# Editing a nanobody against a Streptomyces NTF2 family protein

The target is a nuclear transport factor 2 (NTF2) family protein from an unclassified Streptomyces, or possibly one domain of it: MDPTGIVQEFWARMRARDWEGLGALLADDLVVEWPVSAERIEGRADFVSVNARYPEGWSIEVLRVVADGGTVVSEVEVPHETMGVHRAVSLWTVRDGRIAGGREYWTALGSDPSPQWRAPFVRPL

The starting binder is a nanobody, numbered sequentially along its chain: QVQLQESGGGLVQAGGSLRLSCAASGSISGFGRAGWYRQAPGKEREQVAGITYRGKTKYADSVKGRFTISRDNDTVYLQMNSLKPEDTAVYYCAAYVGGGRGGGGEREYWGQGTQVTVSS

Structure prediction before any mutation:
């Protein structure tokens, strides 16, 4: 499975809550950084666990996946019934048929205020 | 920061109706929850109505059948019918964004309030 296929399958298994199958796509020593919250997750087990514990009410739509060799970028939208709509851009390192590293930028739609200086120039998504 | 502004309050006779609006400085269509709260003098603030991202609603027992919450992209509404003197309060709009996967903590935004007074 090529790098884009691995990342597409990662999001499909996440969407399905297939935690064992998700773990099978990950390197054992995976590190995922979350710069927005200034956090890092070390190890496959912890990464699977943090996602499995995310409060239910969410779904995932893959918006785009692009690759350059073993570097894959994915963009997803994650609507949540009670927590709102989130998006993530994730940079993945794929090596030996597994995701070996990641850096994810999660953000909530609408949480950045529209200050007066830019308000005349922007429209809602 | 999102800023919320309520409007539509005022003085109304018992049995009458008012429609409250809550405008946001930006879009609130992506927020997970929005709601209306009220606080009468000497009482704690209570939620009277809430609405989720996909439109699921809930109401305090004291207003069920009389109040209707709704939302669009940048506005939350509260239609208040069959008003009673005990509905007299300052009404506040609130909107929530829950913490996502590494996307920061929960954020909660409140308006400044609008007075509703129901005369007998």
């Amino acid at each position: 499975m090529d790098p884009t296929g691995i990342v597409q399958e990662f999001w499909a298994r996440m969407r399905a809550r297939d935690w064992e199958g998700l773990g099978a796509l990950l390197a054992d020593d995976l590190v995922v950084e979350w710069p927005v919250s200034a956090e890092r997750i070390e190890g496959r087990a912890d990464f699977v666990s943090v996602n499995a514990r995310y409060p239910e009410g969410w779904s995932i739509e893959v918006l785009r996946v692009v690759a350059d060799g073993g570097t894959v970028v994915s963009e997803v939208e994650v609507p949540h019934e009670t927590m709102g709509v989130h998006r993530a851009v994730s940079l993945w390192t794929v090596r030996d048929g597994r995701i070996a590293g990641g850096r994810e930028y999660w953000t909530a739609l609408g949480s950045d205020p529209s200050p007066q200086w830019r308000a005349p120039f922007v429209r809602p998504l | 920061q999102v800023q919320l502004q309520e409007s539509g309050g005022g003085l109304v006779q018992a049995g009458g109706s008012l429609r409250l609006s809550c405008a946001a400085s930006g879009s609130i269509s992506g927020f997970g929850r929005a709601g209306w709260y009220r606080q009468a003098p000497g009482k704690e603030r209570e939620q009277v109505a809430g609405i989720t991202y996909r439109g699921k609603t809930k109401y305090a027992d004291s207003v069920k059948g009389r109040f209707t919450i709704s939302r669009d992209n940048d506005t939350v509404y509260l239609q208040m019918n069959s008003l009673k003197p005990e509905d007299t309060a300052v009404y506040y709009c609130a909107a929530y964004v829950g913490g996502g996967r590494g996307g920061g903590g929960e954020r909660e935004y409140w308006g400044q309030g609008t007075q509703v007074t129901v005369s007998s």

The site includes the target's aromatic residues Trp34, Tyr54 and Trp106, a loop running from His80 to Gly84, and a stretch from Leu109 to Ser114. The nanobody meets it mainly with its three binding loops, CDR1, CDR2 and CDR3. Every structure and every change in binding here is computed, not measured.

## Round 1: R101S

R101S is strongly disfavored by the calculation. Arg101, in the binder's CDR3, lies against the target's Trp34, Tyr54 and Trp106 and hydrogen bonds to its Asn51. With serine, no reliable pose emerges. Arginine's flat, charged tip suits aromatic rings, and serine is probably too short to reach them.

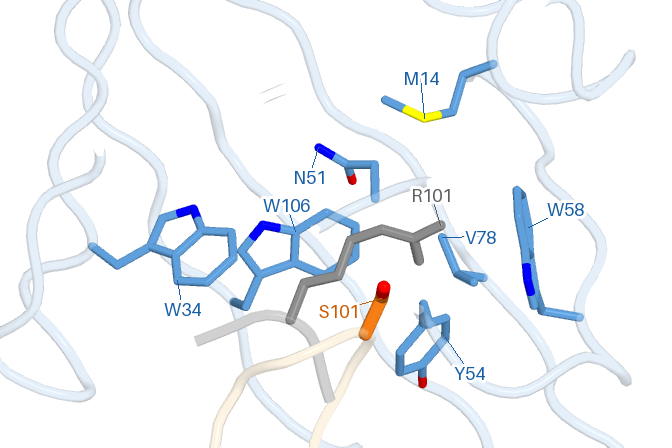
R101S laid onto the earlier pose, with the old side chain gray, the new one orange, and target residues including Trp34, Tyr54 and Trp106 blue. In every panel, a dashed line is a polar contact in that particular model; the discussion ignores those that don't recur across predictions.

## Round 2: R33Y

The calculation heavily disfavors R33Y. The binder's Arg33, in CDR1, only grazes the target's Thr82, yet the tyrosine variant cannot be placed with confidence. So light a contact does not explain the loss.

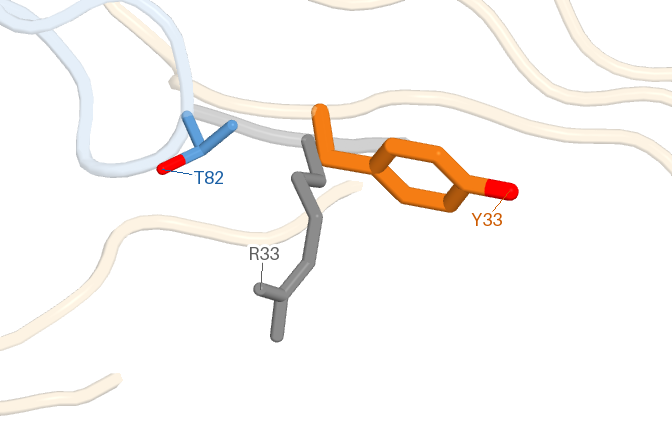
R33Y beside the target's Thr82.

## Round 3: S27E + G55D

S27E + G55D is disfavored. The binder's Ser27 (CDR1) and Gly55 (CDR2) brush the target's Gly110 and Glu81, respectively, and the variant's pose is uncertain. An aspartate near Glu81 could be repelled, but the two edits cannot be separated.

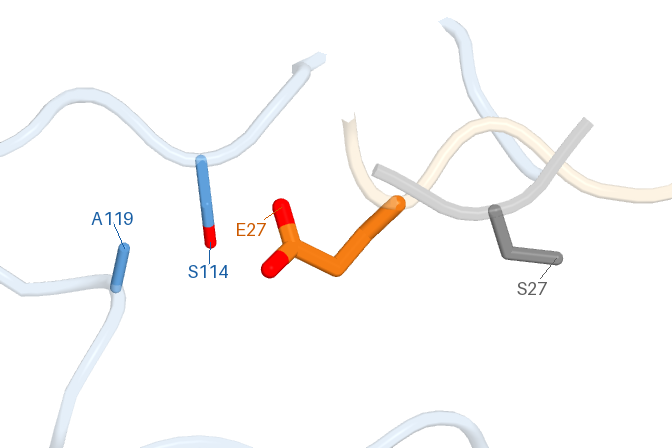
S27E with the target's Ser114 and Ala119.

## Round 4: G32E + G100D

G32E + G100D is disfavored by a wide margin. The binder's Gly32 (CDR1) skims the target's 80–84 loop, while its Gly100 (CDR3) sits near the target's Tyr54 and His86. The variant finds no convincing pose. Either glycine may occupy a space too tight for a charged side chain.

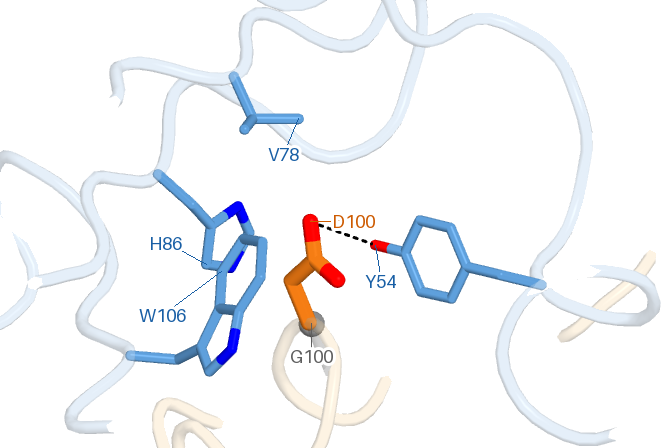
G100D with the target's Tyr54, Val78, His86 and Trp106.

## Round 5: Y53K

The calculation strongly disfavors Y53K. Tyr53, in the binder's CDR2, forms a backbone hydrogen bond with the target's Glu81 and rests on that residue and Val85. Lysine leaves the pose unresolved, suggesting that a broad ring serves better here than a positive charge, even beside a glutamate.

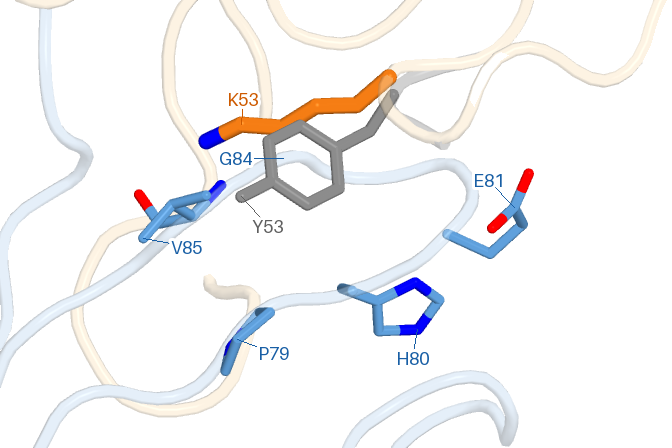
Y53K laid onto the earlier pose, near the target's Pro79, Glu81 and Val85.

## Round 6: R33N + R107N

R33N + R107N is sharply disfavored. The binder's Arg33 and Arg107 (CDR3) make only glancing contact with the target's Thr82 and Ser111, respectively. Without them, no dependable complex is modelled. The pair removes two positive charges from a binder facing an acidic protein, which may matter.

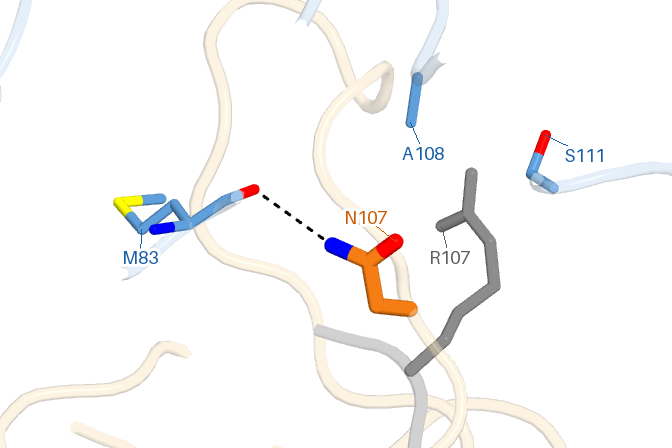
R107N with the target's Met83, Ala108 and Ser111.

## Round 7: R33N

On its own, R33N is also heavily disfavored. The light touch on the target's Thr82 again gives way to an uncertain pose. This edit could account for the previous round, leaving R107N's effect unknown. Since both tyrosine and asparagine fare poorly, the binder's Arg33 may contribute charge or support the neighboring loops.

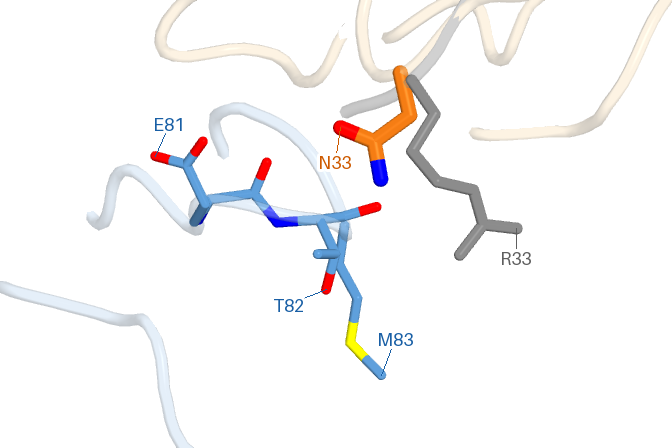
R33N laid onto the earlier pose, beside the target's Glu81, Thr82 and Met83.

## Round 8: G103R

G103R is favored by the calculation. Gly103, in the binder's CDR3, hardly reaches the target's Val36 and Trp106. Arginine lies across both, extends to Thr107 and Ala108, and hydrogen bonds to Ser111 and the Trp106 backbone. Its long chain appears to fill unused space.

Elsewhere, the binder's Arg33 gains a backbone hydrogen bond with the target's Thr82, and its Tyr53 reaches the target's Pro79. The binder's Ile28 replaces Phe31 against the target's Gly110. This becomes the best design so far, and the next edits build on it.

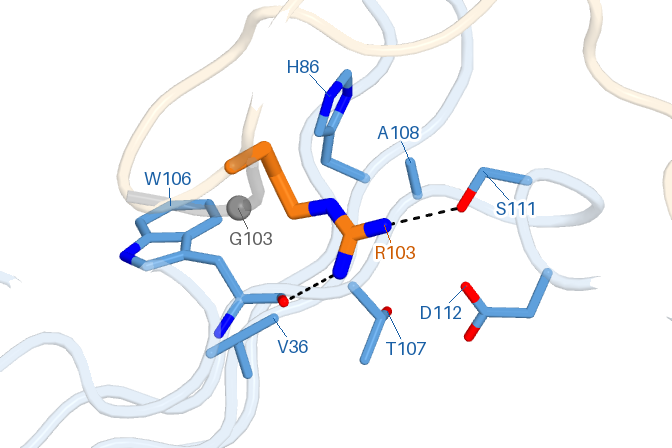
G103R among the target's Val36, Trp106, Thr107, Ala108 and Ser111.

## Round 9: G32H

G32H is strongly disfavored. Where the binder's glycine skimmed the target loop, histidine presses on Met83 and Gly84 and hydrogen bonds to the Met83 backbone. However, the binder's Gly30 and Arg33 lose their backbone bonds to the target's Val85 and Thr82. The ring seems to win local contacts by pushing CDR1 out of position.

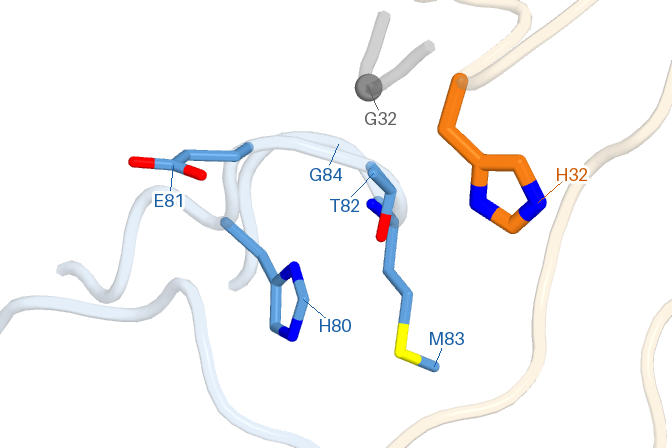
G32H against the target's loop from His80 to Gly84.

## Round 10: G98D

The calculation disfavors G98D. In the binder's CDR3, aspartate keeps glycine's backbone bond with the target's Met83, adds a hydrogen bond to His86 and touches Ala108. Meanwhile, the binder's Gly30 loses its bond to the target's Val85, and its Tyr53 leaves the target's Pro79. Making room for the side chain may shift the other loops.

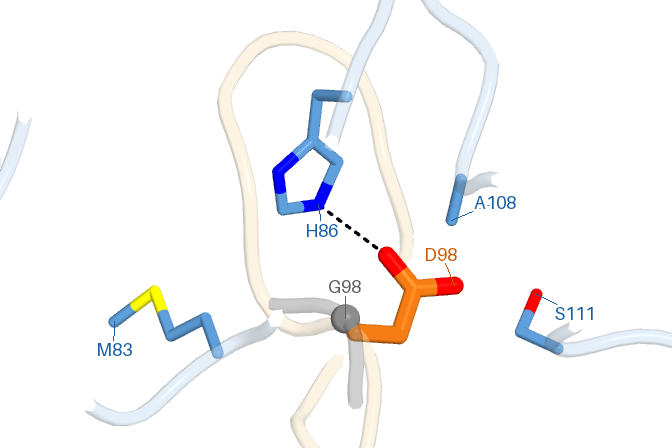
G98D with the target's Met83, His86, Ala108 and Ser111.

## Round 11: G32L

G32L is disfavored by a large margin. Replacing the binder's glycine beside the target's 80–84 loop with leucine yields no trustworthy pose. Acidic, aromatic and aliphatic replacements have now all fared badly, the first as part of a pair. Lack of room, or a need for glycine's flexibility, would fit all three.

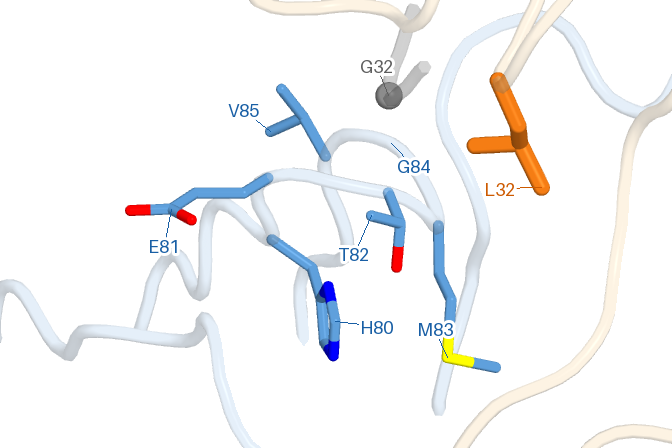
G32L beside the target's residues His80 to Val85.

## Round 12: G100Y + R101Q

The calculation heavily disfavors G100Y + R101Q. In the best design so far, the binder's Gly100 backbone hydrogen bonds to the target's His86, and its Arg101 touches the target's Trp58 as well as its earlier partners. The variant has no clear pose. Glutamine lacks arginine's reach and charge, but the bulky tyrosine could equally be responsible.

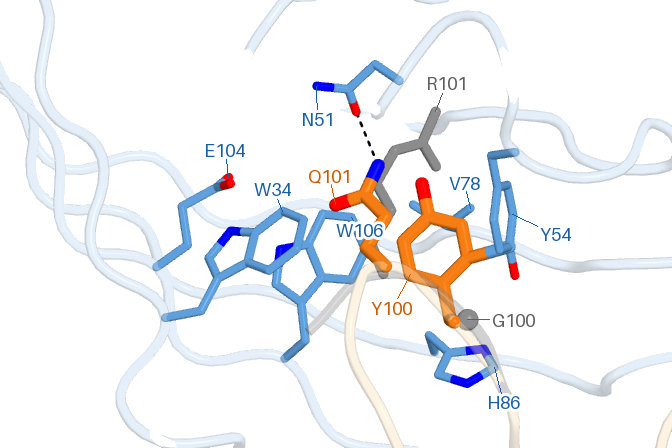
G100Y + R101Q near the target's Trp34, Asn51, Tyr54, His86 and Trp106.

## Round 13: Y109G

Y109G is sharply disfavored. Tyr109, at the end of the binder's CDR3, hydrogen bonds to the backbone of the target's Ser111. The glycine variant cannot be positioned reliably. Removing the ring takes away that anchor and may also loosen CDR3.

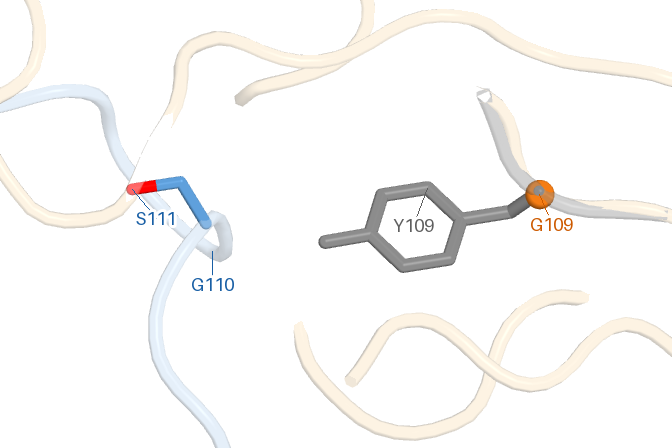
Y109G laid onto the earlier pose, beside the target's Gly110 and Ser111.

## Round 14: V97I + R103K

The calculation favors V97I + R103K, both in the binder's CDR3. Isoleucine keeps valine's contact with the target's Ser111 and extends to Gly110. Lysine still lies along the target's Trp106, Thr107 and Ala108, but gives up arginine's hydrogen bonds and its contact with Val36.

The binder's Arg107 also settles against the target's Ser111, and its Tyr109 bonds to the target's Gly110 backbone. A closer fit along this stretch may explain the gain, though neither edit can be credited alone. Both carry forward in the best design so far.

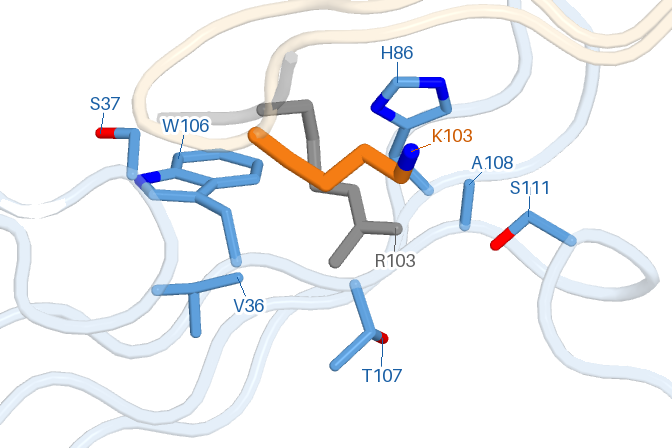
R103K with target residues including Trp106, Thr107, Ala108 and Ser111.

## Round 15: F31M + Y96L

F31M + Y96L is strongly disfavored. At position 31 in the binder's CDR1, either side chain just brushes the target's Gly84. In CDR3, Tyr96 covers the target's Thr82 and Met83, whereas leucine scarcely reaches Thr82. The binder's Arg107 also loses its hold on the target's Ser111. The missing tyrosine ring is a plausible cause, but it is not tested alone.

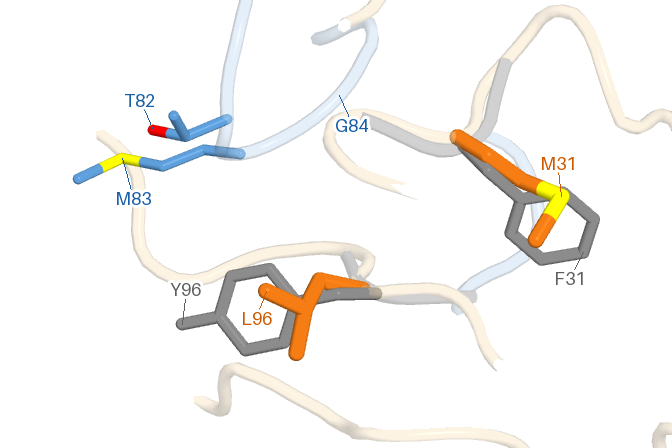
F31M + Y96L around the target's Thr82, Met83 and Gly84.

## Round 16: R54I

The calculation disfavors R54I by a wide margin. The binder's Arg54, in CDR2, forms a salt bridge and a backbone hydrogen bond with the target's Glu81. Isoleucine still touches Glu81 but makes neither bond, and the binder's Thr52 loses its grip on the same residue. Nonpolar contact appears to be a poor substitute for this charge pairing.

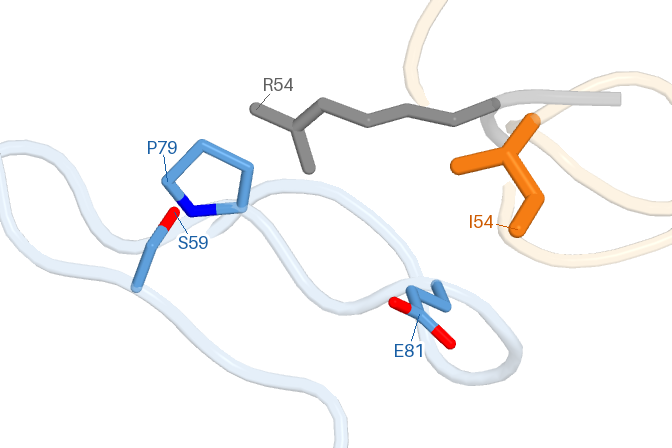
R54I with the target's Ser59, Pro79 and Glu81.

## The resulting design

The best design overall comes from round 14 and differs from the start by V97I + G103K: QVQLQESGGGLVQAGGSLRLSCAASGSISGFGRAGWYRQAPGKEREQVAGITYRGKTKYADSVKGRFTISRDNDTVYLQMNSLKPEDTAVYYCAAYIGGGRGKGGEREYWGQGTQVTVSS

It is strongly favored over the starting nanobody, although its predicted interface is only moderately confident.

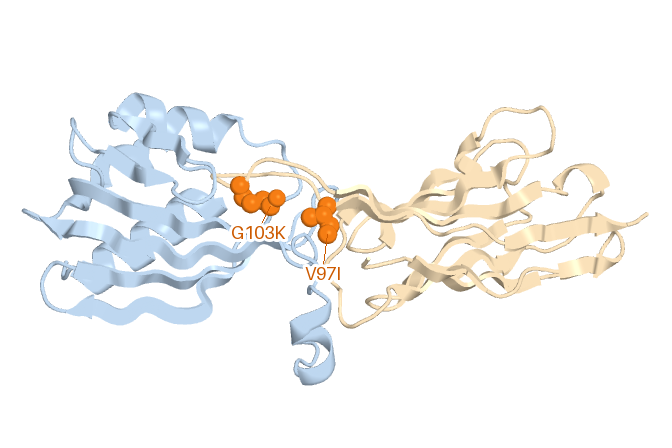
The final complex, with the target pale blue, the binder pale orange and the side chains that differ from the start as orange spheres.

## What this target wants from a binder

The predictions favor arginine at binder position 101, reaching the target's aromatic cluster and Asn51. They also favor a CDR2 that surrounds the target's Glu81, with Thr52 hydrogen bonding, Tyr53 supplying a ring and Arg54 supplying the opposite charge.

In the binder's CDR3, they favor a long, positive side chain at 103 along the target's Trp106 to Ala108, with lysine and Ile97 the best combination tried. Tyr109 is worth keeping beside the target's Gly110, as is probably Tyr96 over its Thr82 and Met83. The binder's Arg33 should stay too, despite its modest contacts.

The predictions argue against adding side chains at the binder's Gly32 and Gly98, and less certainly Gly100. Every variant that adds an acidic residue is disfavored, though most carry a second edit. Above all, avoid gaining a local contact at the expense of the backbone hydrogen bonds along the target's Glu81 to Val85.